Editing a minibinder against a carrier domain-containing protein

The starting design is a 68-residue minibinder that rests two helices against its target, a carrier domain-containing protein. All structures and binding effects here are computed, not measured.

Target sequence: MTPQKLITDYIADVWMDGDAEGLGPQTPIAELNIIDSAGVFDLVHFLQTEFRITVPLHEVSLENFRSVSAIAALVARLRNDDPRKDGPRKNLPRKDDLPKPDLPQDEGGSAA

Starting design: PPRRITIEEFFDLIDRFVEEVPEEEYEEAREVAYEFLRVFLRERGIDDPEIIELLYAMIDEIIEAKRQ

Modelled complex:
Amino acid sequence: MTPQKLITDYIADVWMDGDAEGLGPQTPIAELNIIDSAGVFDLVHFLQTEFRITVPLHEVSLENFRSVSAIAALVARLRNDDPRKDGPRKNLPRKDDLPKPDLPQDEGGSAA
Amino acid sequence: PPRRITIEEFFDLIDRFVEEVPEEEYEEAREVAYEFLRVFLRERGIDDPEIIELLYAMIDEIIEAKRQ
């Protein structure tokens, strides 16, 4: 499941009574009172637990938590900033493989 | 409907947040907590300076309790 999907589901479950209707990636969740400013601390805890990352204190801001898209981008940056987290992740059953030829990307490189 | 966080819940979240912060970052954590407290109070229309001062002091106590 993608980080964006996991974050959307969490916010909907905790803050919107399980109903993700109207919660898109750009929805301004703080401005629309979907979460309040204190909810950012709850989200930080969720992100660190769910994605096994550490959110640096300078990233804990209403700017970075303004929408699901912003939060997902934060997660992506923090996972990329710590690529030495090379231990196996406990994913749900993966398909089967390391990157196949239809994934034209190597580690740390850019590719479509 | 949106769930409203109480003052008590706010400080519980801060307390848990600080528990996860390394000791060398407690001063930065204090500043983050102050910033979010200011927004939290503004969202609720709390502008009594005596109350605000007390709540800042409560953040300070949380930080100092963790230093032990």
């Amino acid at each position: 499941m993608t980080p964006q999907k996991l974050i959307t589901d969490y916010i909907a479950d905790v803050w919107m009574d399980g109903d993700a209707e109207g919660l898109g990636p750009q929805t301004p969740i703080a401005e629309l009172n979907i979460i309040d400013s204190a909810g950012v601390f709850d989200l930080v805890h969720f992100l660190q637990t769910e994605f096994r990352i550490t959110v640096p204190l300078h990233e804990v801001s209403l700017e970075n938590f303004r929408s699901v898209s912003a939060i997902a981008a934060l997660v992506a940056r923090l996972r990329n900033d710590d690529p030495r987290k090379d231990g196996p992740r406990k994913n749900l059953p993966r398909k089967d493989d390391l990157p196949k030829p239809d994934l034209p990307q190597d580690e740390g490189g850019s590719a479509a | 409907p949106p769930r409203r966080i109480t003052i008590e819940e706010f400080f519980d979240l801060i307390d848990r947040f600080v528990e996860e912060v390394p000791e060398e970052e407690y001063e930065e954590a204090r500043e983050v907590a102050y910033e979010f407290l200011r927004v939290f109070l503004r969202e609720r229309g709390i502008d009594d300076p005596e109350i605000i001062e007390l709540l800042y002091a409560m953040i300070d106590e949380i930080i100092e309790a963790k230093r032990q």

The binder's Ile14, Phe17, Val32 and Phe36 gather around target Phe41, while its Arg16 and Arg44 form salt bridges with target Asp42 and Asp36, respectively. Each round edits the best design so far, called the parent.

Q: What happens to binding with leucine in place of Phe17, aspartate in place of Glu20 and glutamate in place of Val21?

A: Predicted binding deteriorates sharply, and no reliable pose emerges. In the parent, Phe17 and Val21 cover target Leu57, and Glu20 hydrogen-bonds to target His45 and Gln48. Shrinking that hydrophobic cover and adding charge may both cost.

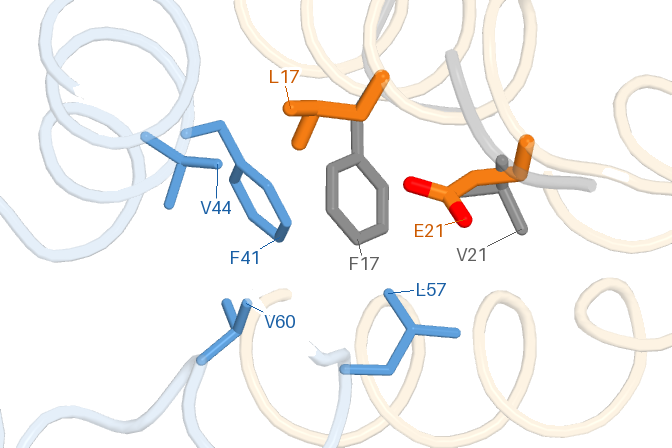
Leucine in place of Phe17 and glutamate in place of Val21, overlaid on the parent's pose, with old side chains gray, new ones orange and target Phe41, Val44, Leu57 and Val60 blue. These views use one predicted model apiece and draw its polar contacts as dashes; the text goes by what most predictions agree on, which may be fewer bonds.

Q: Does a variant with methionine in place of Phe10 and Val21, and lysine in place of Glu20, outperform the parent?

A: No, it is predicted to fall far short and cannot be placed with confidence. The replaced residues meet target Ala38, Leu57, His45 and Gln48, so the damage could arise at several sites.

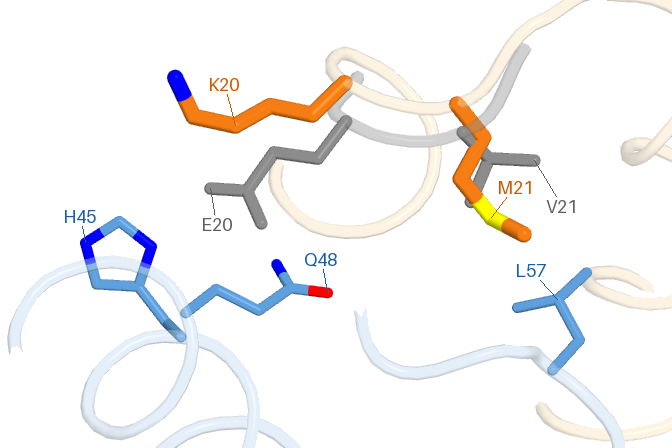
Lysine in place of Glu20 and methionine in place of Val21, overlaid near target His45, Gln48 and Leu57.

Q: Does asparagine in place of Pro1, with histidine in place of Leu13 and Arg16, hurt or help?

A: It hurts predicted binding and leaves the pose uncertain. Pro1 only grazes the target, but Leu13 lies against target Ala38 and Asp42, and Arg16 pairs with that aspartate. Mostly neutral histidines may suit this acidic spot less well.

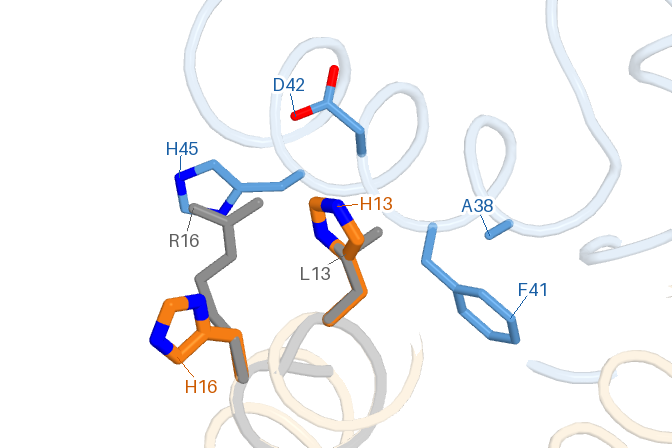
Histidine in place of Leu13 and Arg16, overlaid near target Ala38, Asp42 and His45.

Q: What happens with valine in place of Phe10?

A: Predicted binding deteriorates, with no dependable pose. Phe10 rests on target Ala38, and the shorter valine probably cannot fill the same space.

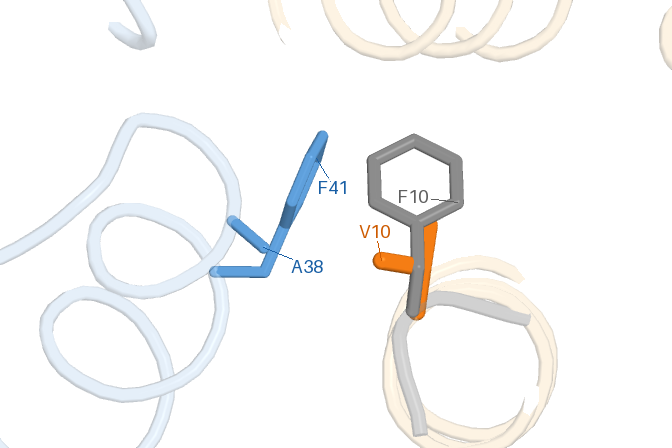
Valine in place of Phe10, overlaid near target Ala38 and Phe41.

Q: Does the variant with leucine in place of Phe36 outperform the parent?

A: No, it is predicted to underperform, and its placement is unclear. The ring touches target Ser37, Val40, Phe41 and Val60 through Leu62, a reach this parent may depend on.

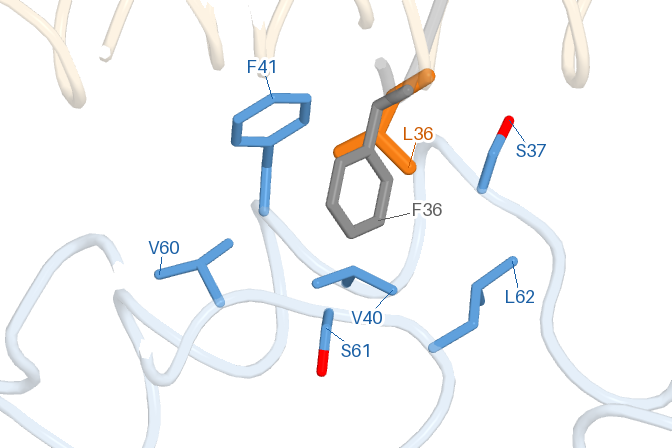
Leucine in place of Phe36, with target Ser37, Val40, Phe41 and Val60 through Leu62.

Q: Do serine in place of Pro1, arginine in place of Leu13 and valine in place of Ile14 hurt or help?

A: They help predicted binding, and this becomes the parent. Arg13 keeps leucine's contacts, adds target Phe41 and forms a salt bridge with target Asp42, which Arg16 gives up. Val14 still meets target Phe41, while Ser1 has no lasting contact. Arginine's long stem and charged tip plausibly suit this mixed surface, though no edit is isolated.

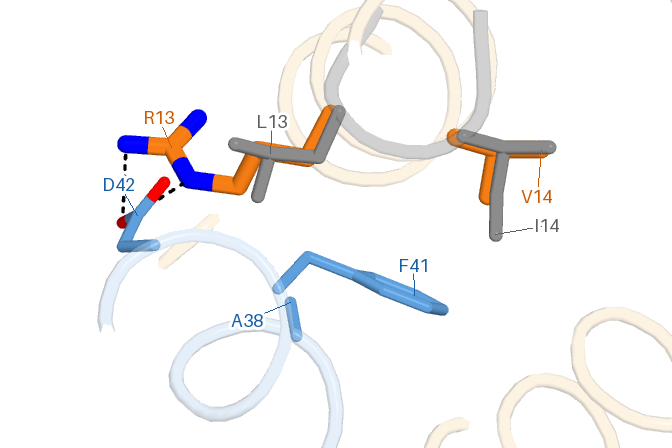
Arginine in place of Leu13 and valine in place of Ile14, with target Ala38, Phe41 and Asp42.

Q: What happens with valine in place of Ile5?

A: Predicted binding improves, and the edit is kept. Valine stays on target Ala38 but leaves target Asp36, while the binder's Glu43 gains a hydrogen bond to target Ser37. A smaller side chain may let this edge settle better.

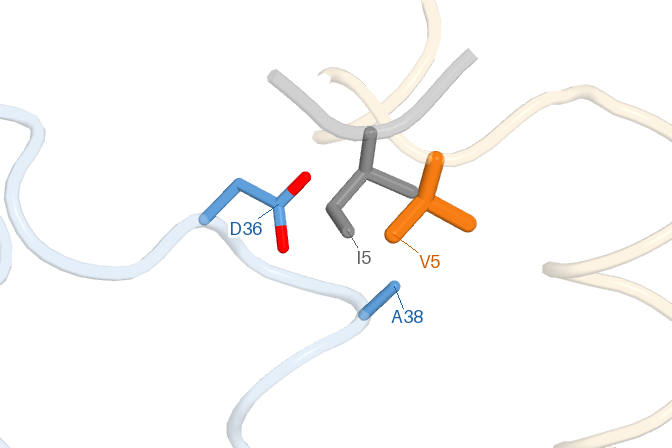
Valine in place of Ile5, with target Asp36 and Ala38.

Q: Does the variant with glutamate in place of Val39 outperform the parent?

A: No, its computed binding is worse. Glutamate still touches target Ser37 and Leu62, but Glu43 loses its hydrogen bond to that serine. A charge beside leucine, one turn from another glutamate, is probably unwelcome.

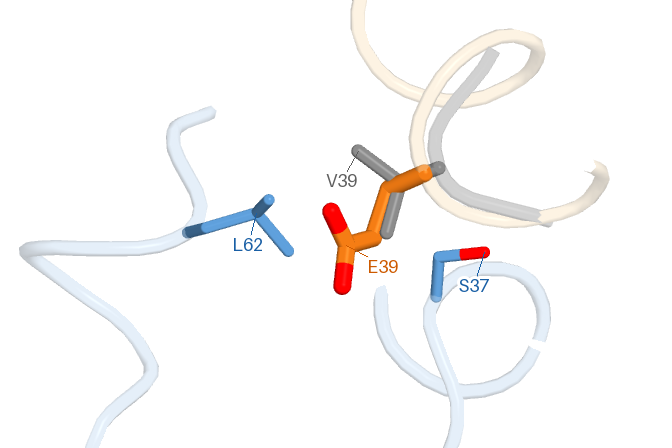
Glutamate in place of Val39, with target Ser37 and Leu62.

Q: Do arginine in place of Glu20, leucine in place of Phe36 and glutamate in place of Ile51 hurt or help?

A: They help predicted binding, and all three carry forward. In a shifted pose, Arg20 keeps the hydrogen bond to target His45 and also leans against it. Leu36 retains target Ser37, Val40 and Phe41 but releases target Val60 through Leu62. Position 51 has no stable contact before or after. Since Leu36 hurt earlier, its effect seems to depend on its surroundings.

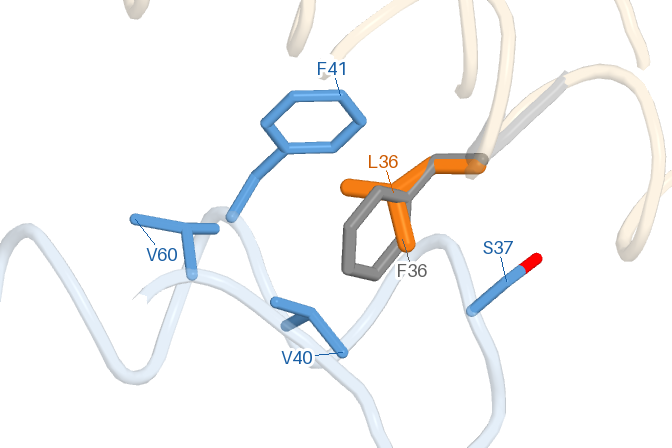
Leucine in place of Phe36, with the old binder overlaid on the new pose near target Ser37, Val40, Phe41 and Val60.

Q: What happens with phenylalanine back in place of Leu36?

A: Predicted binding deteriorates greatly. The ring regains target Val60 through Leu62, but the pose moves and Arg20 stops packing against target His45. Leucine is thus favored in this parent, perhaps because it lets the whole binder sit better despite touching less.

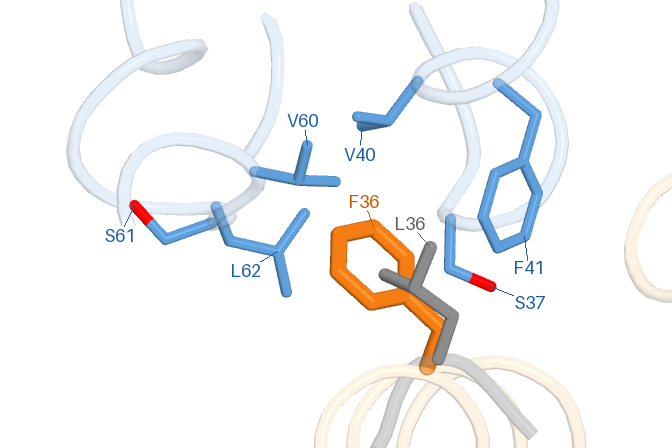
Phenylalanine in place of Leu36, with target Ser37, Val40, Phe41 and Val60 through Leu62.

Q: Does a variant with alanine in place of Arg4, isoleucine in place of Leu36 and arginine in place of Glu43 outperform the parent?

A: No, it is predicted to do far worse. Position 4 makes no steady contact, and Ile36 keeps leucine's partners. Arg43 trades glutamate's hydrogen bonds with target Ser37 for one to the backbone of target Ala30, and the pose shifts. Losing that serine anchor may contribute.

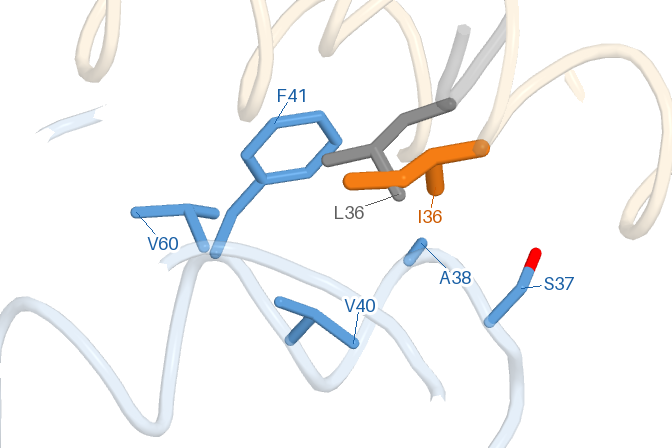
Isoleucine in place of Leu36, with target Ser37, Val40 and Phe41.

Q: Do glutamate in place of Arg13, aspartate in place of Glu28 and proline in place of Glu43 hurt or help?

A: They hurt predicted binding badly, leaving no trustworthy pose. Glu13 probably repels target Asp42, Asp28 may fall short of the backbone of target His58, and proline may distort the helix while forfeiting the bonds to target Ser37.

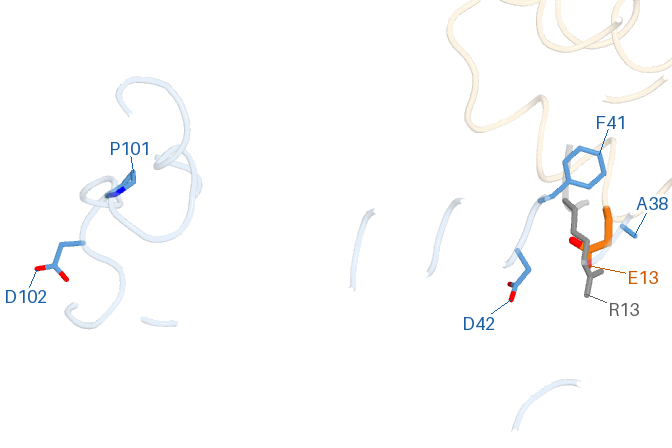
Glutamate in place of Arg13, with target Ala38, Phe41 and Asp42.

Q: What happens with alanine in place of Arg13, isoleucine in place of Glu28 and leucine in place of Ala33?

A: Predicted binding falls steeply. The pose moves, and both the salt bridge to target Asp42 and the hydrogen bond to target His58 disappear. Leu33 meets target Phe41 more fully than alanine does, apparently without making up the loss.

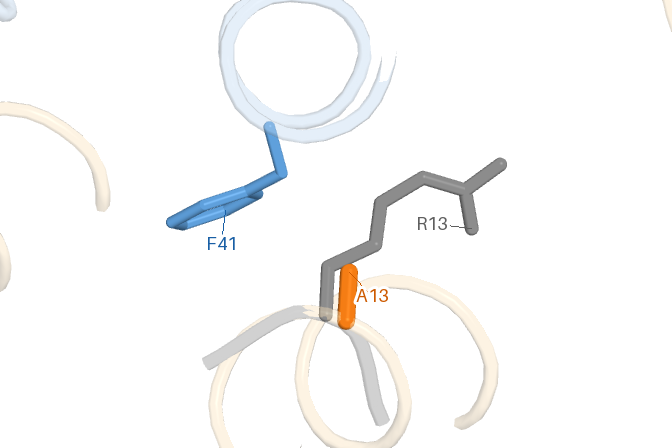
Alanine in place of Arg13, with the old binder overlaid on the new pose near target Phe41.

Q: Does a variant with valine in place of Arg3, glycine in place of Phe10 and histidine in place of Arg44 outperform the parent?

A: No, its modelled binding is far worse. Position 3 has no lasting contact either way. As the pose shifts, Gly10 loses target Ala38 and Phe41, and His44 merely brushes target Asp36, ending the salt bridge. Either loss could matter.

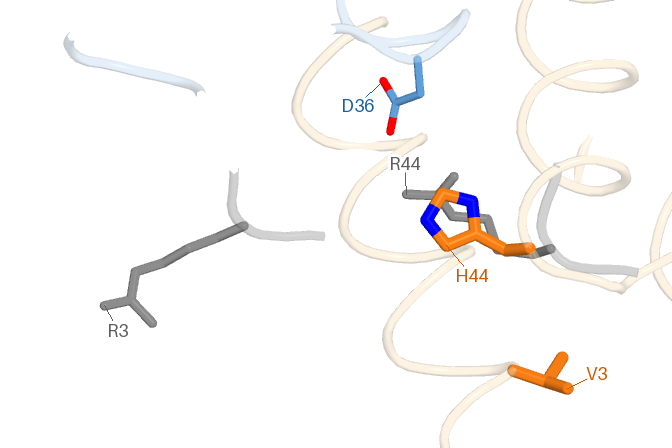
Valine in place of Arg3 and histidine in place of Arg44, with the old binder overlaid on the new pose near target Asp36.

Q: Do leucine in place of Arg16, serine in place of Val21 and glutamine in place of Glu28 hurt or help?

A: They hurt predicted binding severely. Position 16 holds no steady contact in either design. In the altered pose, Ser21 leaves target Leu57, while Gln28 stays on it but loses the hydrogen bond to target His58, probably loosening this end.

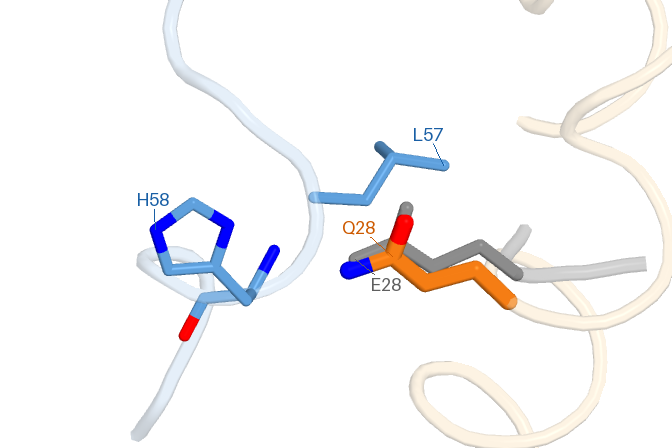
Glutamine in place of Glu28, with target Leu57 and His58.

Q: What happens with tyrosine in place of Val5 and isoleucine in place of Val14 and Phe40?

A: Predicted binding deteriorates sharply. Tyr5 adds contacts, including hydrogen bonds to target Asp36 and Asp42, and Ile14 stays on target Phe41. However, Ile40 lacks Phe40's backbone hydrogen bond to target Ser37, and Phe10, Arg13 and Arg20 each lose some packing. The bulky tyrosine may help push the binder out of position.

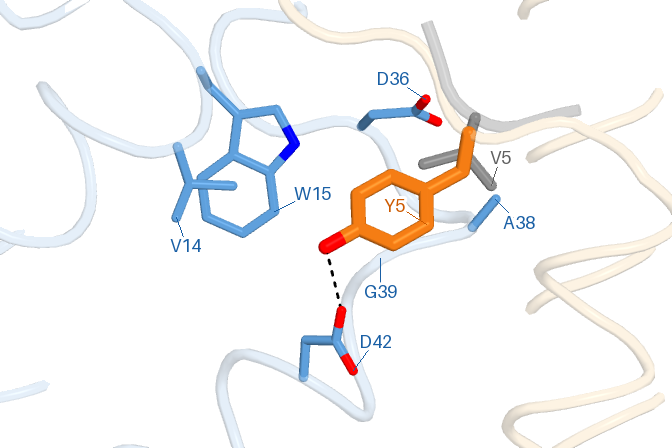
Tyrosine in place of Val5, with the old binder overlaid on the new pose near target Trp15, Asp36, Ala38 and Asp42.

The best design overall comes from the ninth round: SPRRVTIEEFFDRVDRFVERVPEEEYEEAREVAYELLRVFLRERGIDDPEEIELLYAMIDEIIEAKRQ

It carries Ser1, Val5, Arg13, Val14, Arg20, Leu36 and Glu51. Its interface is confidently modelled, and its predicted binding is far better than the starting design's.

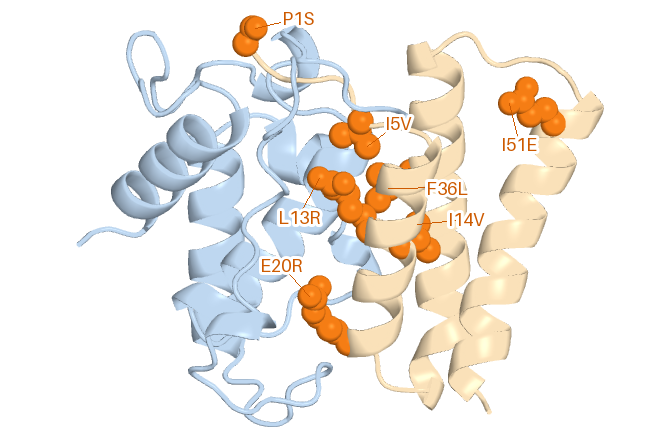
The final complex, with the target pale blue, the binder pale orange and side chains that differ from the start as orange spheres.

The predictions favor hydrophobic cover for target Ala38, Phe41, Leu57 and Leu62, supplied by the binder's Phe10, Val14, Phe17, Val21, Val32, Val39 and Phe40. They favor a compact valine at position 5, and leucine at 36 once the other retained edits are present. Polar anchors surround this patch: Arg13 for target Asp42, Arg20 for target His45, Glu28 for the backbone of target His58, Glu43 for target Ser37 and Arg44 for target Asp36, although these are tested only in combined edits. The predictions argue against shrinking Phe10, putting acidic side chains in the hydrophobic patch, or adding bulk that gains local contacts while displacing the rest of the binder.